Scientist: The target is a polymerase beta nucleotidyltransferase domain-containing protein from the Patescibacteria group: MIKRKYLKEITKTICRIQPNKNAQFFIYGSSLIKKRFGDVDLGIMGDVKKVDIIKLKEEFTNSTLPYFVDVVNFNTASKAFKENVFNKKIVWIKP

The starting antibody Fv is: VH: EVQLQQSGPVLVKPGASVKISCKASGYTFTVNAMHWVRQSNGKSLEWIGRIEPSKGSTSYKHNFKDKASLTVDKSSSTAYMELHSLTSEDSAVYYCARVLLDYWGQGTTLTVSS VL: QAVVTQESALTTSPGETVTLTCRSSTGEDAEDQRFNWVQEKPDHLFTGLIAGTSRRLPGVPARFSGSLIGDKAALTITGAQTEDEAIYFCALMHGKLLVFGGGTKLTVL

Co-folded model of the target and the binder:
Amino acid sequence: MIKRKYLKEITKTICRIQPNKNAQFFIYGSSLIKKRFGDVDLGIMGDVKKVDIIKLKEEFTNSTLPYFVDVVNFNTASKAFKENVFNKKIVWIKP
Amino acid sequence: EVQLQQSGPVLVKPGASVKISCKASGYTFTVNAMHWVRQSNGKSLEWIGRIEPSKGSTSYKHNFKDKASLTVDKSSSTAYMELHSLTSEDSAVYYCARVLLDYWGQGTTLTVSS
Amino acid sequence: QAVVTQESALTTSPGETVTLTCRSSTGEDAEDQRFNWVQEKPDHLFTGLIAGTSRRLPGVPARFSGSLIGDKAALTITGAQTEDEAIYFCALMHGKLLVFGGGTKLTVL
């Protein structure tokens, strides 16, 4: 399970890119369940620009976090994938 | 398809400076920071520093702060390391590697000989 | 500053499971540290195997896995092959700094 200090760092990273007001961000996947994990899955949907996704990927690739943050654009994801993710635990990130 | 192509071997005299290049292809250059690492005498790896291409920001191992200068040219997707005031102890193979250490350049042999 | 300690050498046989370990001197919990594993084959051929302690990098054979065992990072080769004979470096990412271990020479006989 992701520690609160790292969740705060992810939130600060999202704030630094100054996303559009209607952009939505959330954590999903094994980092909410497993004690040990390599990846944190960050979902993005709503009013998201391609340039902001690129900036986020850069920030997380170069970050000091002890794990990866995989940025996934849910605006382009399949309906089946979205349903599978939203039927499980998620944590919304309010920048 | 990710490739890091380094400049060729260099032979210089003590006191010289040298600039080693690392040309990146197969990915978006500005998204991945670049590490520079050396291996002396085929043994241990020694981290020199890293550079984040989008901002040009650098971090160095303390003992390399005055030895190495890292730069990038975003238009050519090329990272550079300049090494200063060379001595025979700087003879090594120098590598660039992406921040994840997933892809490495082929190495640049530097020989500093009197 | 931080020191990364690895076994200097290990010997295994084809088909066996072998585990290489990596420990940092930072005193931090291993789950709060980021360990990478790199393979060096003859003629200075470096290939990344594991990043972020447990993520197998693209193109790396499935027999390679990364994990934590107690306070150490571990690289496990399940069903070692003769081509796995190499030097394996552990790298600790501590902040923006990177610290390499001394490397483990793996012999496969």
């Amino acid at each position: 399970m992701i520690k609160r200090k790292y969740l705060k760092e992810i939130t600060k990273t999202i704030c630094r890119i100054q996303p559009n007001k209607n952009a939505q961000f959330f954590i999903y996947g094994s980092s909410l369940i497993k004690k040990r994990f390599g990846d944190v899955d960050l979902g993005i949907m709503g009013d998201v620009k391609k340039v902001d996704i690129i900036k986020l990927k850069e920030e997380f690739t170069n970050s000091t976090l002890p794990y990866f943050v995989d940025v996934v654009n849910f605006n382009t994801a399949s309906k089946a994938f979205k349903e599978n993710v939203f039927n499980k635990k998620i944590v919304w990130i309010k920048p | 398809e990710v490739q890091l192509q380094q400049s060729g071997p260099v032979l210089v005299k003590p006191g010289a400076s040298v600039k080693i290049s690392c040309k990146a292809s197969g990915y978006t250059f500005t998204v991945n920071a670049m590490h520079w690492v050396r291996q002396s005498n085929g043994k241990s790896l020694e981290w020199i520093g890293r550079i984040e291409p989008s901002k040009g920001s650098t971090s160095y191992k303390h003992n390399f702060k005055d030895k190495a200068s890292l730069t990038v040219d975003k238009s050519s997707s090329t990272a550079y390391m300049e090494l200063h005031s060379l001595t025979s102890e700087d003879s090594a193979v120098y590598y660039c590697a992406r921040v994840l250490l997933d892809y490495w350049g082929q190495g640049t042999t530097l020989t500093v000989s009197s | 500053q931080a020191v990364v300690t690895q076994e200097s050498a290990l010997t295994t046989s084809p088909g066996e499971t072998v585990t290489l370990t990596c420990r940092s001197s930072t005193g931090e919990d291993a789950e709060d540290q980021r360990f990478n594993w790199v393979q060096e084959k003859p003629d200075h051929l470096f290939t990344g195997l594991i990043a972020g302690t447990s993520r197998r990098l693209p193109g790396v054979p499935a027999r390679f896995s990364g994990s934590l065992i107690g306070d150490k990072a571990a690289l496990t080769i399940t069903g070692a092959q003769t081509e796995d004979e190499a030097i394996y470096f552990c790298a600790l990412m501590h902040g923006k700094l990177l610290v390499f271990g001394g490397g483990t020479k793996l012999t496969v006989l």

Where do they meet?

Colleague: Mainly along the target's helix from I54 to N62 and the following loop through F68, with K3, K5, Y6, R36 and D39 nearby. Numbering is sequential along each chain, and residues without a heavy-chain or light-chain label are the target's. Every structure and binding outcome here is computed, not measured.

Scientist: Light-chain D32 forms a salt bridge with K3 and a hydrogen bond with Y6. What does light-chain D32N do?

Colleague: It is predicted to diminish binding, so the starting antibody remains the working design. No reliable pose emerges, but the lost negative charge plausibly matters beside K3.

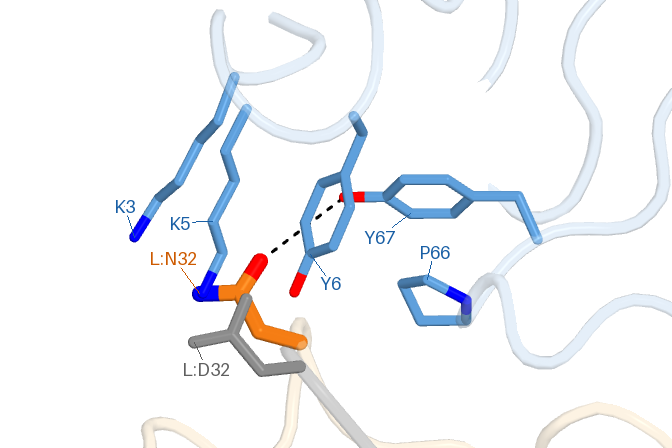
Light-chain D32N near K3, K5 and Y6, with the old side chain gray, the new one orange and target residues blue. Each close-up shows one of several predicted models, with close polar atoms joined by dashes; a bond that most other predictions lack is treated as absent in the text.

Scientist: What about heavy-chain T30D+S54E with light-chain E31D+T53W? Heavy-chain T30 grazes E58, which heavy-chain S54 hydrogen-bonds. Light-chain E31 pairs with K3, while light-chain T53 has no stable contact.

Colleague: Predicted affinity is about the same, and nothing is kept. Neither mutated heavy-chain residue holds a contact, but light-chain D31 pairs with R36, light-chain W53 meets F37 and G38, and light-chain D29 takes up K3. Gains and losses may cancel.

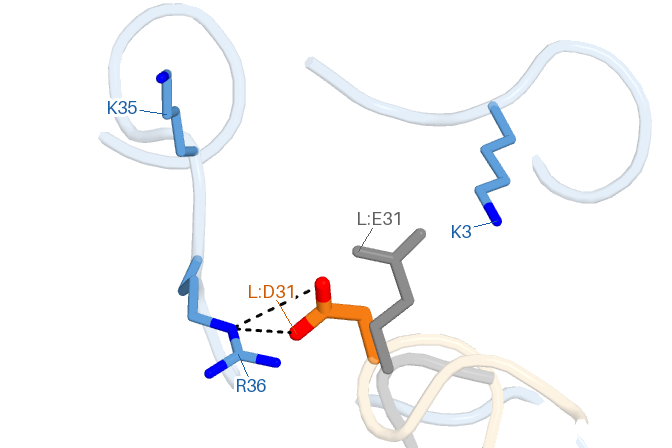
Light-chain E31D with K3, K35 and R36.

Scientist: Heavy-chain V31 rests against E58, and light-chain G52 skims G38, P66 and F68. How does heavy-chain V31I with light-chain G52Y fare?

Colleague: It is predicted to bind far better and becomes the working design. Heavy-chain I31 makes a backbone hydrogen bond to N62, and light-chain Y52 lies against Y67 and F68. The added aromatic packing may outweigh losing other F68 contacts and a salt bridge to D70, though neither mutation is isolated.

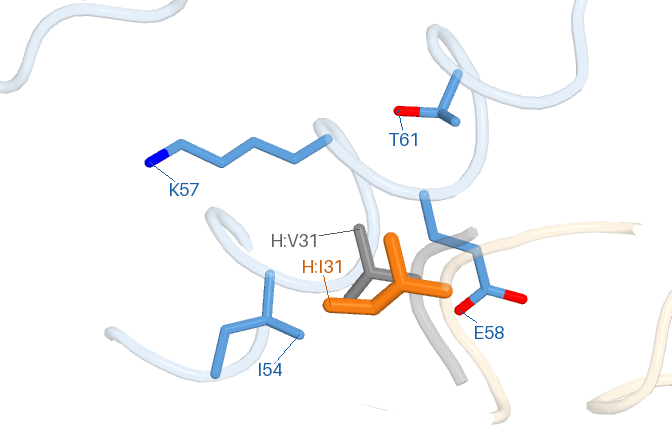
Heavy-chain V31I with I54, K57, E58 and T61.

Scientist: And heavy-chain T30Y+E52S with light-chain D32W+Q33G? Light-chain D32 holds K3 and Y6, while the other three only brush E58, N62 and P66.

Colleague: That variant scores far below the working design. Light-chain W32 meets R36 instead, and neither mutated heavy-chain residue engages. Light-chain R34 loses its hydrogen bonds to the loop and sits near the positive K5. Removing the aspartate probably unsettles this charged patch.

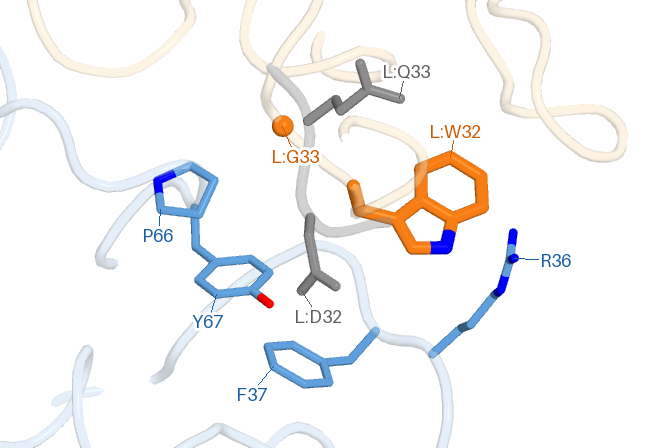
Light-chain D32W+Q33G with R36, F37, P66 and Y67, the old binder overlaid on the new pose.

Scientist: Light-chain R34 hydrogen-bonds the backbone of S63 and L65 and touches P66. What happens with light-chain R34S?

Colleague: Predicted affinity decreases, so arginine stays. Serine retains only the P66 contact, presumably being too short to reach those backbone carbonyls.

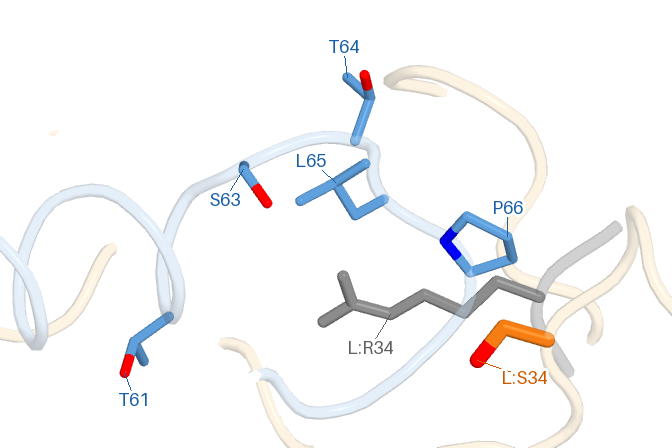
Light-chain R34S with S63, L65 and P66.

Scientist: Heavy-chain N32 scarcely reaches T61 and N62. What does heavy-chain N32Y change?

Colleague: It is predicted to boost binding and is carried forward. The tyrosine settles against T61, and heavy-chain E52 now packs against N62. The larger ring likely covers helix surface that asparagine leaves open.

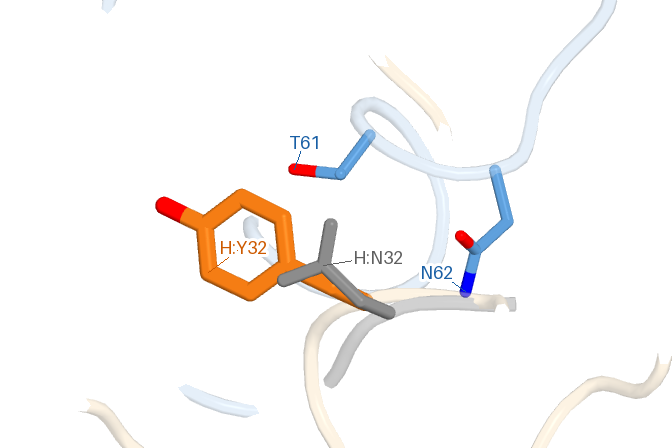
Heavy-chain N32Y with T61 and N62.

Scientist: Consider heavy-chain Y32T+A33V+R50T with light-chain Y52Q. Heavy-chain Y32 covers T61, heavy-chain A33 and R50 hydrogen-bond N62, and light-chain Y52 covers Y67 and F68.

Colleague: Predicted affinity is much lower, and the variant is dropped. The pose shifts: heavy-chain T32 meets N62, heavy-chain V33 reaches S63 and T64, and heavy-chain T50 disengages. Light-chain Q52 hydrogen-bonds the L65 backbone. These contacts apparently cannot replace two rings and the arginine.

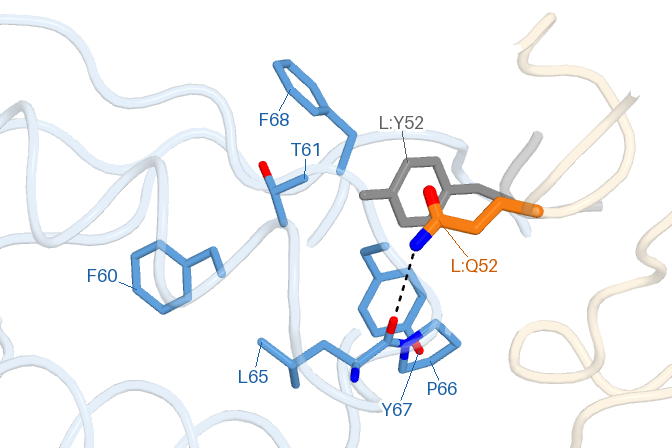
Light-chain Y52Q with L65, Y67 and F68.

Scientist: Light-chain R55 pairs with D39 and leans on F68. Does light-chain R55K matter?

Colleague: It scores level with the working design, which keeps arginine. Lysine makes both contacts too, suggesting that either long, positive side chain serves.

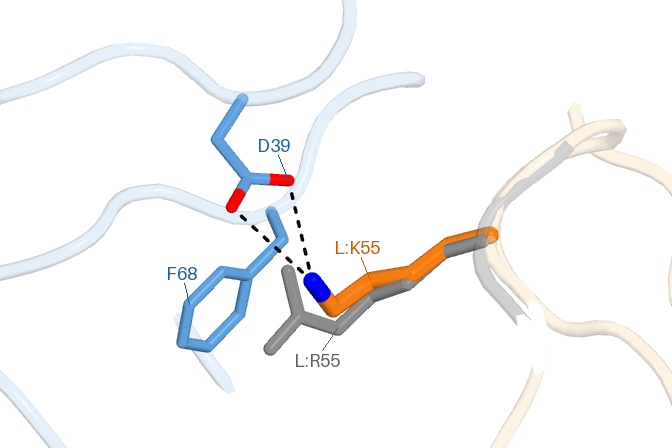
Light-chain R55K with D39 and F68.

Scientist: Suppose light-chain R55K comes with heavy-chain T30I+A33V+K55A. Those heavy-chain positions respectively graze E58, hydrogen-bond N62 and pair with E59.

Colleague: That combination is predicted to bind worse and is set aside. Heavy-chain V33 keeps its backbone bond, but heavy-chain I30 finds no partner, the E59 salt bridge disappears, and heavy-chain R50 and S54 lose their hydrogen bonds. Since light-chain R55K alone is neutral, the heavy-chain mutations are the likelier cause.

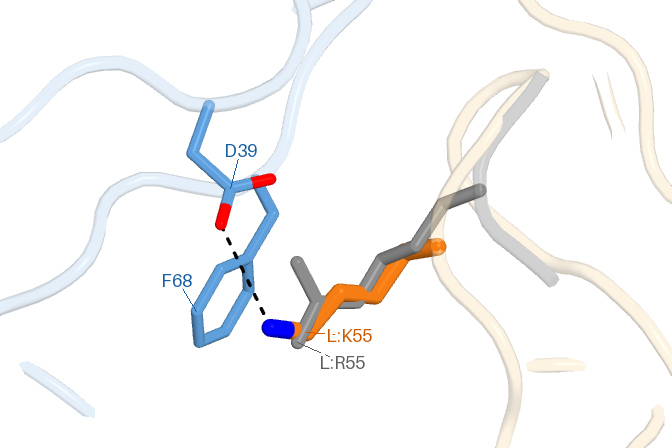
Light-chain R55K in this combination, beside D39 and F68.

Scientist: How about heavy-chain T30F+V99I+L100P with light-chain L98Y? Heavy-chain T30 skims E58, heavy-chain V99 skims T61 and N62, and neither leucine has a lasting contact.

Colleague: Predicted affinity increases, and all four join the working design. Heavy-chain F30 reaches I54, and heavy-chain I99 fits against T61 and N62. Heavy-chain I31 gains T61 and light-chain M93 gains T64, while the new proline and tyrosine have no steady partner. Broader nonpolar packing probably helps, but no single mutation can be credited.

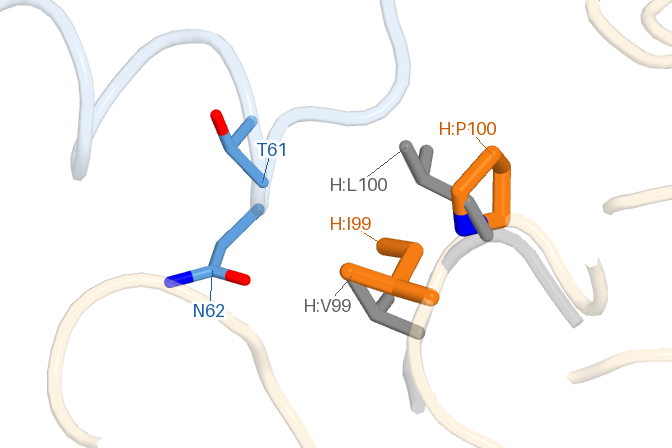
Heavy-chain V99I+L100P with T61 and N62.

Scientist: What follows from heavy-chain F30T+I31V with light-chain Y52G+K96D? The heavy-chain pair contacts I54, E58, T61 and N62. Light-chain Y52 spans P66 to F68, and light-chain K96 brushes T64.

Colleague: The variant scores far below the working design. Heavy-chain V31 keeps only its backbone bond, heavy-chain T30 and light-chain G52 hardly reach the target, and light-chain D96 still just brushes T64. Stripping packing from both helix and loop is the likely cost.

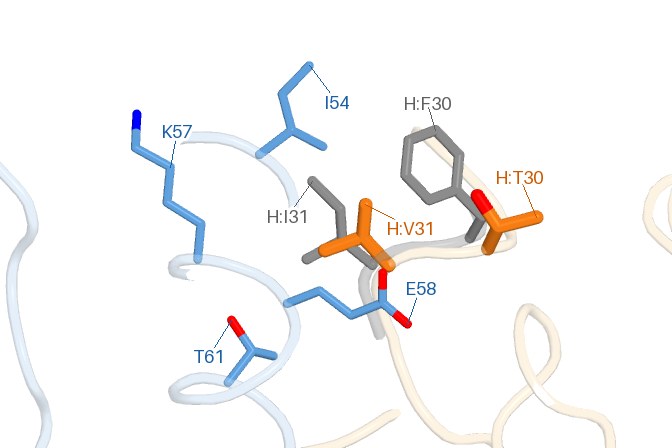
Heavy-chain F30T+I31V with I54, E58 and T61.

Scientist: And heavy-chain Y32V with light-chain R55W, where tyrosine covers T61 and arginine holds D39 and F68?

Colleague: Predicted affinity decreases sharply, so neither is kept. Valine only grazes the helix, and heavy-chain I31 also loses T61. Tryptophan retains F68 but has no charge for D39. Both losses may contribute.

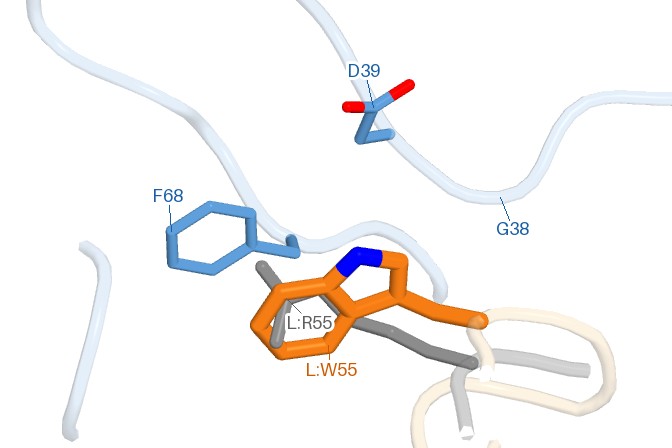
Light-chain R55W with G38, D39 and F68.

Scientist: Take heavy-chain E52D with light-chain D32E+Y52L+G95Y. Heavy-chain E52 touches N62. Light-chain D32 now holds K3, K5 and Y6, light-chain Y52 spans P66 to F68, and light-chain G95 skims T64.

Colleague: It is predicted to bind far worse and is discarded. There is no dependable pose, so contacts cannot explain the result.

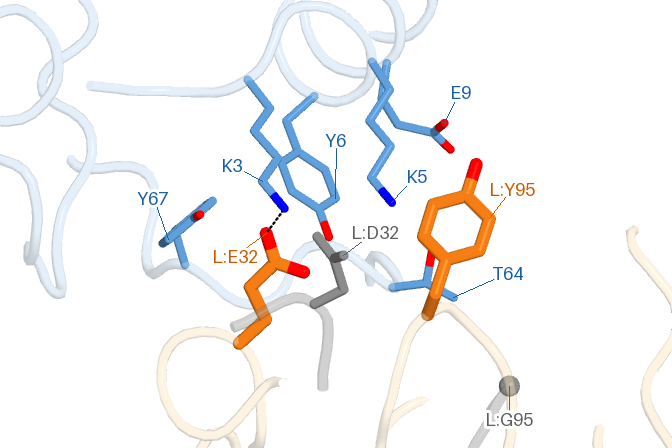
Light-chain D32E+G95Y with K3, K5, Y6 and T64.

Scientist: Light-chain Q33 lightly touches P66. What does light-chain Q33L do?

Colleague: Predicted affinity is essentially unchanged, and glutamine stays. Leucine touches P66 just as lightly, so this side chain seems to contribute little.

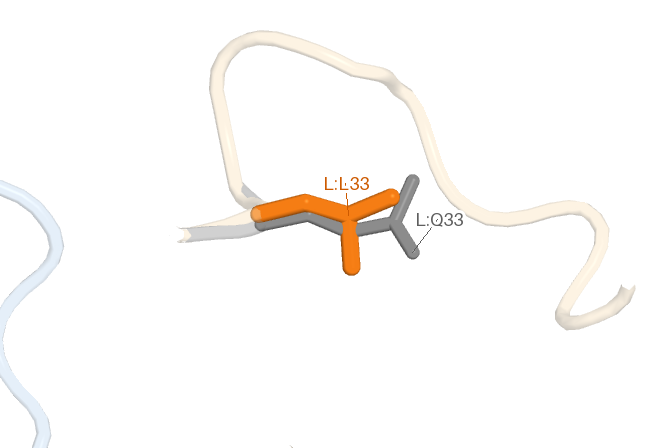
Light-chain Q33L, with no target residue near enough to draw.

Scientist: What about heavy-chain F30T with light-chain Y52G, changing the rings on I54 and on P66 to F68?

Colleague: Predicted affinity is lower, so both rings stay. Threonine grazes E58 and glycine grazes F68. Other residues close in on F68, apparently without compensating. The drop is smaller than when heavy-chain I31V and light-chain K96D accompany these mutations, suggesting that at least one of those also hurts.

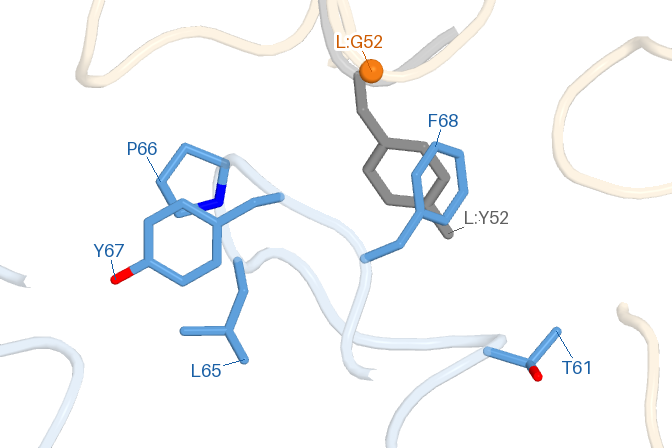
Light-chain Y52G with P66, Y67 and F68.

Scientist: Which design is best overall?

Colleague: The one carrying heavy-chain T30F+V31I+N32Y+V99I+L100P and light-chain G52Y+L98Y. Its interface is modelled confidently, and it is predicted to bind far better than the start: VH: EVQLQQSGPVLVKPGASVKISCKASGYTFFIYAMHWVRQSNGKSLEWIGRIEPSKGSTSYKHNFKDKASLTVDKSSSTAYMELHSLTSEDSAVYYCARIPLDYWGQGTTLTVSS VL: QAVVTQESALTTSPGETVTLTCRSSTGEDAEDQRFNWVQEKPDHLFTGLIAYTSRRLPGVPARFSGSLIGDKAALTITGAQTEDEAIYFCALMHGKLYVFGGGTKLTVL

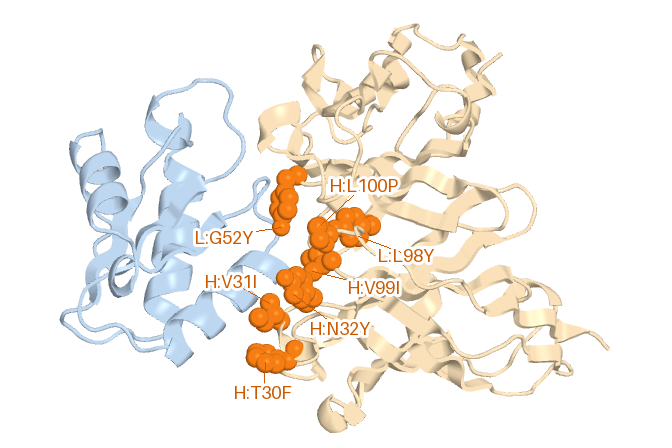
The final complex, with the target pale blue, the binder pale orange and side chains that differ from the start as orange spheres.

Scientist: So what does this target want from a binder?

Colleague: The predictions favor bulky packing groups supported by polar anchors. Along the helix, that means aromatics at heavy-chain 30 and 32 and isoleucines at heavy-chain 31 and 99, covering I54, E58, T61 and N62. On the loop, it means tyrosine at light-chain 52 against P66, Y67 and F68. Of these, only heavy-chain Y32 is supported by a lone mutation.

They also favor aspartate at light-chain 32 for K3, K5 and Y6, arginine at light-chain 34 for the loop backbone, and arginine or lysine at light-chain 55 for D39. Heavy-chain A33, R50, S54 and K55 supply polar contacts to N62, E58 and E59 that appear worth preserving. The predictions argue against shrinking the packing residues or neutralizing the charged anchors, even with a substitute as similar in shape as asparagine is to aspartate.